Side-chain swaps in an antibody against a Streptomyces amidase

The target is N-acetylmuramoyl-L-alanine amidase from Streptomyces, possibly a single domain of it: MVSLSNLRPGASNDDVRTVQQALIDQGHAIPSGPTGFFGEQTRTAYREEQLALGYAETEPDGIPGYASLSALGATGTT

The starting antibody Fv, numbered sequentially along each chain, is: VH: EVQLVQSGAEVKKPGESLKISCKGSGYSFTSSNIGWVRQMPGEGLEWLGIIFPIVSYTKYSPSFQGQVTISVDKSINTAYLHWSSLKASDTAMYFCARRPGVPPDDLSKIGGLDPWGQGTLVTVSS VL: EIQMTQSPSTLSASVGDRVTITCRASQSVRFFLAWYQQKPGKAPKLLIYKADSLASGVPSRFSASGSGTEFTLTISGLQPDDFATYYCQQMRGLLHAFGQGTKVEIK

All structures and binding outcomes here are computational predictions, and none has been measured.

What does VL F32M/L94A do to the starting design, our first template? In CDR-L1, F32 rests against target L53 and A71, while L94 in CDR-L3 meets target E48, L51 and A52.

Result: The candidate is less likely to bind, by the model, and is dropped. It cannot be placed reliably on the target. Lost hydrophobic packing is a plausible cause, though either swap could be responsible.

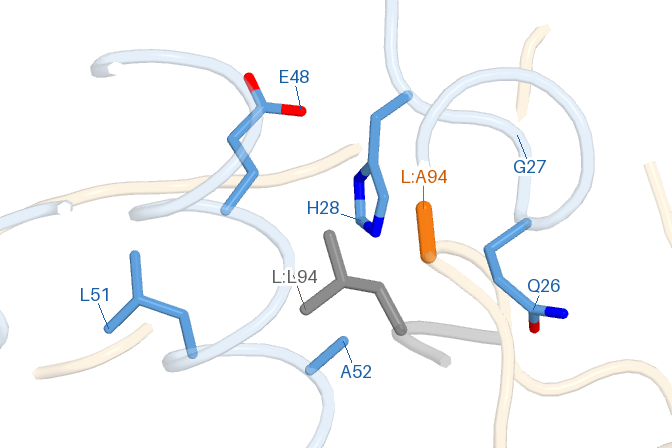
VL L94A near target E48, L51 and A52, with the old side chain gray, the new one orange and target residues blue. Here and below, any dashes link polar atoms that lie close in one sampled model; only those that persist from model to model count as bonds in the text.

How does VH R99N/VL L94P fare? VH R99, in CDR-H3, hydrogen-bonds to the backbone of target A52, within the patch that VL L94 covers.

Result: Predicted affinity is far lower, and the template stays. No dependable pose emerges. Asparagine may be too short to reach the target backbone, and proline may distort CDR-L3.

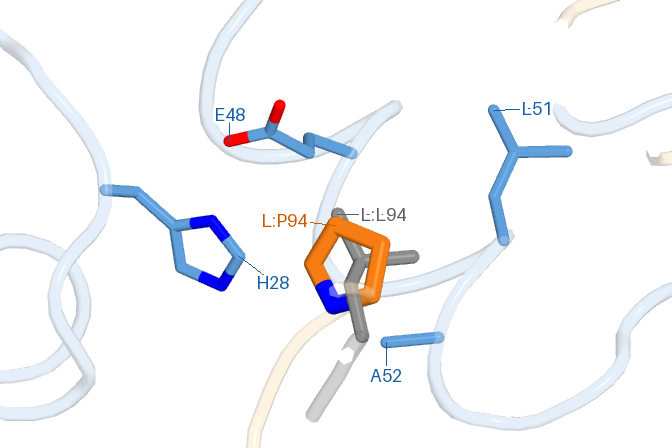
VL L94P beside target E48, L51 and A52.

What about VH V102I/P104R in CDR-H3? V102 lies against target G54, their backbones hydrogen-bonded, and P104 leans on target Y55.

Result: The pair outperforms the template in silico and is carried forward. I102 keeps valine's contacts and also reaches target Y55. R104 stays against that ring while adding a salt bridge to target D61 and a hydrogen bond to the target I63 backbone. Elsewhere, VH V55 picks up target L51. Either fuller packing or the new polar links could explain the gain.

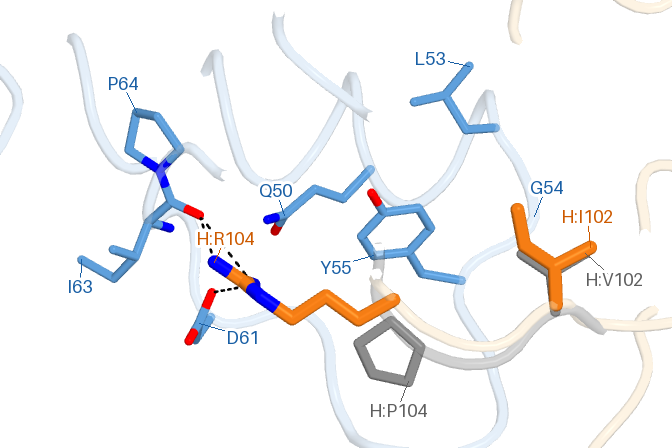
VH V102I/P104R with target G54, Y55, D61 and I63.

What follows from VH R99K/VL L94G? The arginine bonds to the target A52 backbone, and the leucine covers target E48, L51 and A52.

Result: The swaps are predicted to destabilize the complex and are discarded. K99 preserves the backbone bond, but G94 only grazes target A52, and VL R92 loses its salt bridge to target E49. The missing leucine is a reasonable suspect, although it is not tested alone.

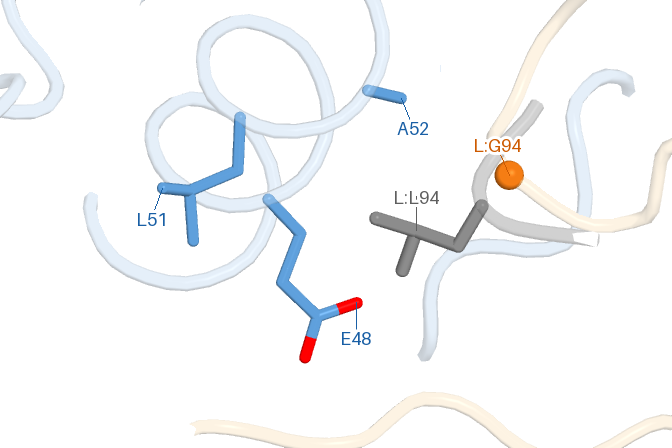
VL L94G next to target E48, L51 and A52.

Does VH S31V make a difference? This CDR-H1 serine only brushes target A56.

Result: Predicted affinity is about the same, so serine stays. Valine meets target E57, but VH I54 loses touch with target A56, T58 and E59. The gain and losses may offset each other.

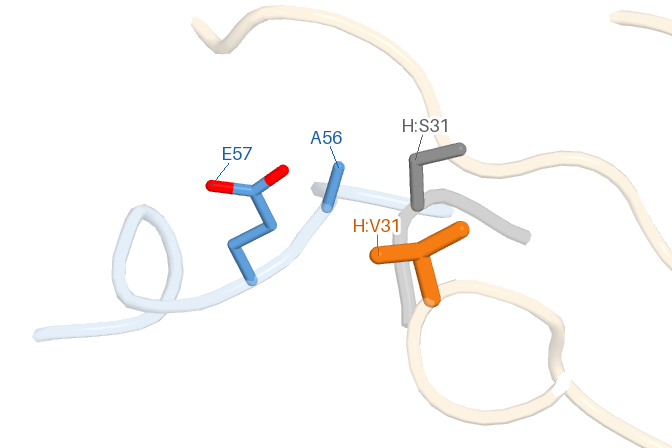
VH S31V alongside target A56 and E57.

What happens with VH Y57K/L107I? Y57, in CDR-H2, hydrogen-bonds to target E48 and rests on target L51. L107, in CDR-H3, sits against target A67 and A71.

Result: The predicted effect is neutral, and neither swap is kept. K57 trades tyrosine's contacts for a salt bridge to target E48, and I107 holds only target A67. VL R92 also loses its bonds to target E49 and A71. The new charge pair may compensate for these losses.

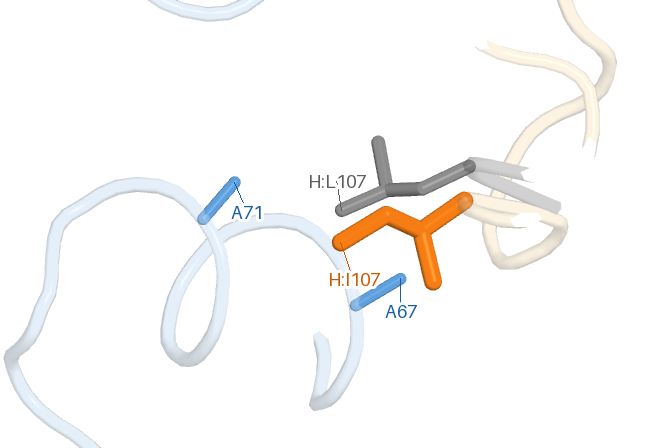
VH L107I facing target A67 and A71.

How does VH F52Y/R104P compare? F52, in CDR-H2, touches target L51, while R104 engages target Y55, D61 and I63.

Result: The candidate is about as likely to bind, by the model, and the template stands. Y52 still meets target L51, and P104 keeps target Y55 without arginine's polar links. A new salt bridge from VH K59 to target E48 may compensate, or those links may matter less than they appear to.

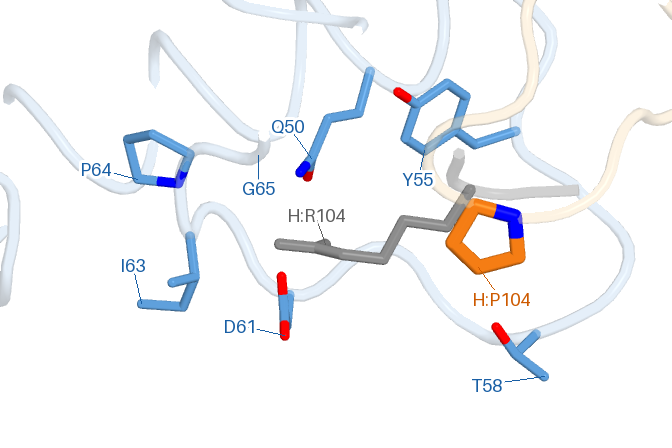
VH R104P among target Y55, D61 and I63.

And VH R104P/I110L? The same arginine is replaced, now along with a CDR-H3 isoleucine that hardly reaches target L53.

Result: It performs on a par with the template in silico and is not adopted. L110 remains marginal, P104 keeps only target Y55, and VH D105 gains contact with target G65. This suggests that V102I may have contributed to the earlier gain, though no candidate isolates it.

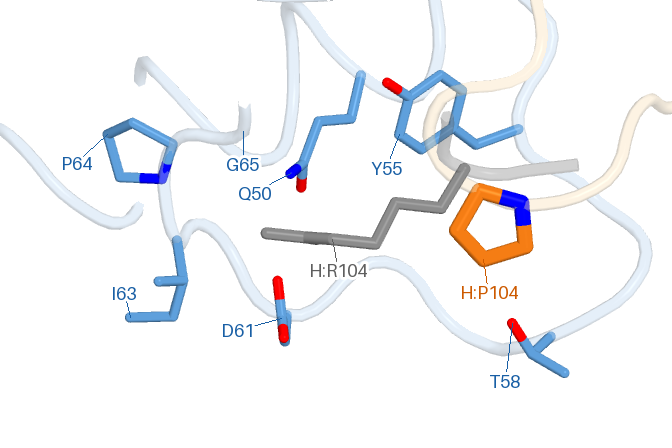
VH R104P with target Y55, D61, I63 and G65.

What does VH G101H do? This CDR-H3 glycine makes only glancing contact with target G54 and A56.

Result: The predicted effect is negative, so glycine stays. Histidine settles against target Y55 and A56, while VH I54 exchanges target A56, T58 and E59 for E57. Similar I54 losses are tolerated with VH S31V, so the cost may instead come from crowding or from losing glycine's backbone freedom.

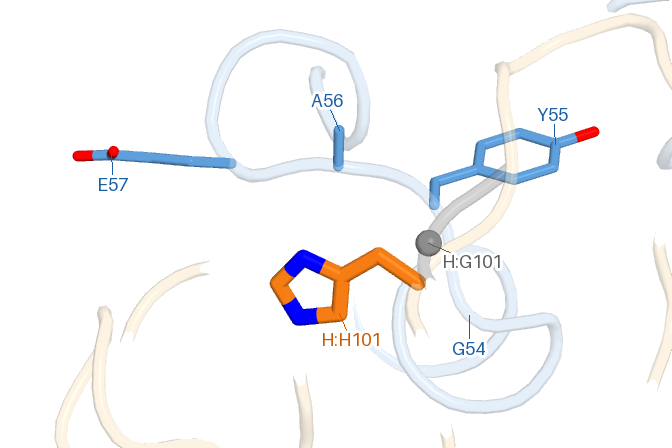
VH G101H by target G54, Y55, A56 and E57.

What comes of VL R92Q? This CDR-L3 arginine touches and hydrogen-bonds to target Q26, forms a salt bridge with target E49 and bonds to the target A71 backbone.

Result: The candidate underperforms in silico and is set aside. Glutamine retains only the hydrogen bond to target Q26. VL R30 takes over the salt bridge but gives up its bond to the target S70 backbone. Arginine's length and charge probably let it span this site as glutamine cannot.

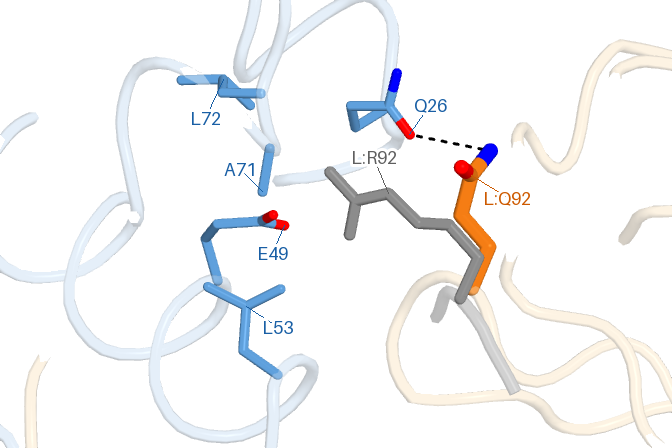
VL R92Q amid target Q26, E49 and A71.

What is the effect of VH N33D? The asparagine, in CDR-H1, just skims target G54.

Result: Predicted affinity is higher, and D33 joins the template. Aspartate itself scarcely touches target G54 and A56, but VH R99 gains a hydrogen bond to the target L51 backbone. The benefit may be indirect, with the negative charge helping to position that arginine.

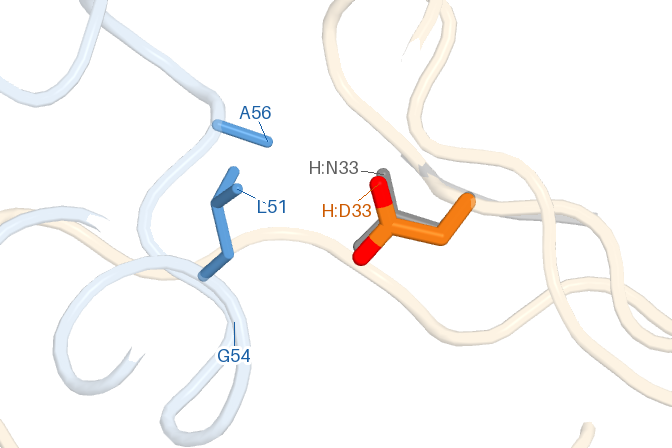
VH N33D near target L51, G54 and A56.

How about VH L107V? In the current template, this leucine nestles against target L53, A67 and A71.

Result: The swap is predicted to destabilize the complex, and leucine stays. Valine reaches only target A67, suggesting it is too small for this nonpolar patch. Isoleucine is tolerated with that same lone contact, but it is larger and comes paired with another swap.

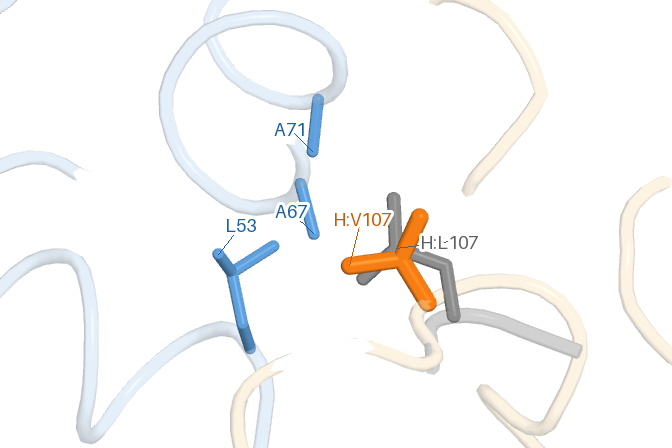
VH L107V opposite target L53, A67 and A71.

How does VH F52Y/R104P behave with VH D33 present? F52 still rests on target L51, and R104 engages target Y55, D61 and I63.

Result: Predicted affinity is essentially unchanged, and the template is retained. Y52 keeps target L51, while P104 only grazes target Y55 and T58. New hydrogen bonds from VH R99 to target L53 and from VH D105 to target Y55 may balance the lost contacts.

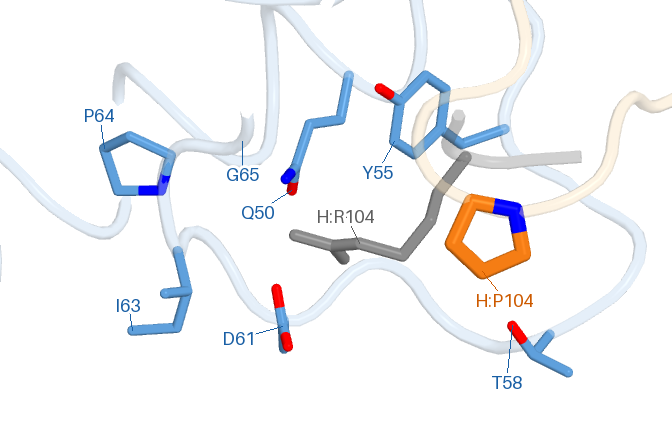
VH R104P beside target Y55, T58 and D61.

What does VH T58S/VL H96K change? Neither T58 in CDR-H2 nor H96 in CDR-L3 touches the target consistently.

Result: The candidate is more likely to bind, by the model, and becomes the template. K96 hydrogen-bonds to the target A52 backbone, and VL F32 gains packing against target A71, while S58 still makes no lasting contact. Lysine's long reach to a backbone carbonyl is an appealing explanation, but the swaps are not tested separately.

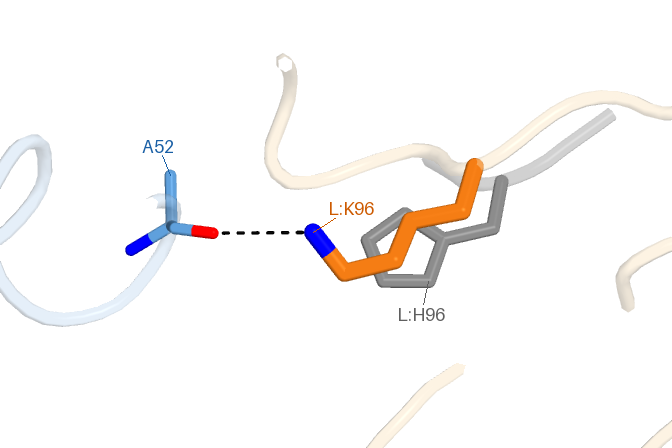
VL H96K with target A52.

Where does VH R104K/VL R92Q lead? R104 lies on target Y55, pairs with target D61 and bonds to the backbone of target I63 and P64. R92 links target Q26, E49 and A71.

Result: The predicted effect is strongly negative, and both swaps are dropped. K104 keeps the packing and salt bridge but loses the backbone bonds, and Q92 hardly reaches target Q26. Since R92Q is unfavorable alone and candidates with R104P hold level, the VL swap probably contributes, though lysine may add to the cost.

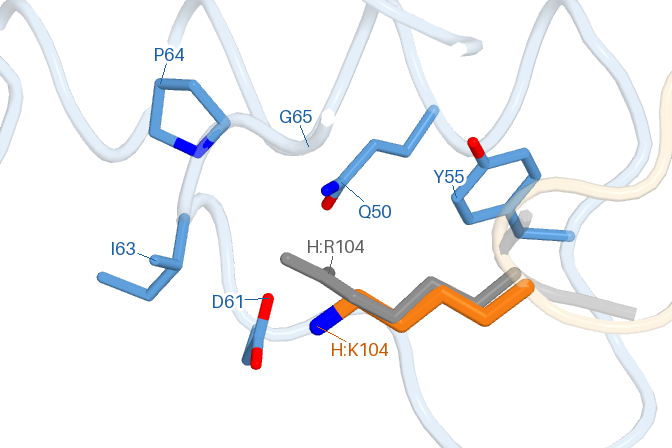
VH R104K near target Y55, D61, I63 and P64.

What happens with VH D105A? This CDR-H3 aspartate lightly brushes target G65, Y66 and A67.

Result: Predicted affinity is lower, so aspartate stays. Alanine meets target Y55, but VH I54 loses target A56, T58 and E59. Those losses also occur with the neutral VH S31V, so contacts alone do not explain the outcome.

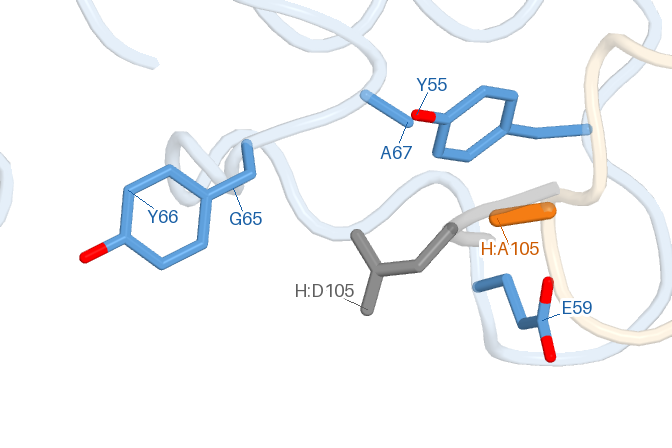
VH D105A with target Y55, G65, Y66 and A67.

The best design carries VH N33D/T58S/V102I/P104R and VL H96K. It far outperforms the start in silico, with moderate confidence in its modelled interface.

Its sequence is: VH: EVQLVQSGAEVKKPGESLKISCKGSGYSFTSSDIGWVRQMPGEGLEWLGIIFPIVSYSKYSPSFQGQVTISVDKSINTAYLHWSSLKASDTAMYFCARRPGIPRDDLSKIGGLDPWGQGTLVTVSS VL: EIQMTQSPSTLSASVGDRVTITCRASQSVRFFLAWYQQKPGKAPKLLIYKADSLASGVPSRFSASGSGTEFTLTISGLQPDDFATYYCQQMRGLLKAFGQGTKVEIK

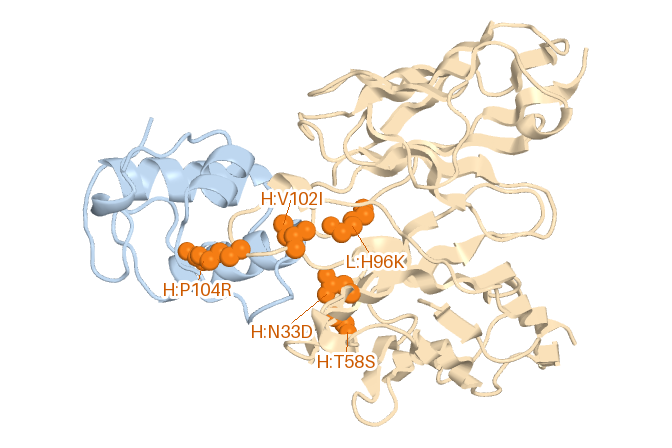
The final complex, with the target pale blue, the binder pale orange and side chains that differ from the start as orange spheres.

So what does this target want? The predictions favor nonpolar cover for its helices: aromatic VH F52 on target L51, VL F32 on target L53 and A71, VL L94 near target A52, and VH L107 on target A67. Along the target loop from G54 to E59, they favor branched nonpolar side chains such as VH I54, V55 and I102, with a small glycine at VH 101.

They also favor long, positive side chains that reach acids or backbone carbonyls, notably VL R92 at target E49 and A71, and VH R99 and VL K96 at target A52. Aspartate is preferred at VH 33 and 105 despite little direct contact. VH 104 appears to accept arginine or proline, and VH 57 either tyrosine or lysine as a partner for target E48.

The predictions argue against glutamine at VL 92, histidine at VH 101, alanine at VH 105 and valine at VH 107. Replacing VL L94 with alanine, proline or glycine also looks unfavorable, although that evidence comes only from paired swaps.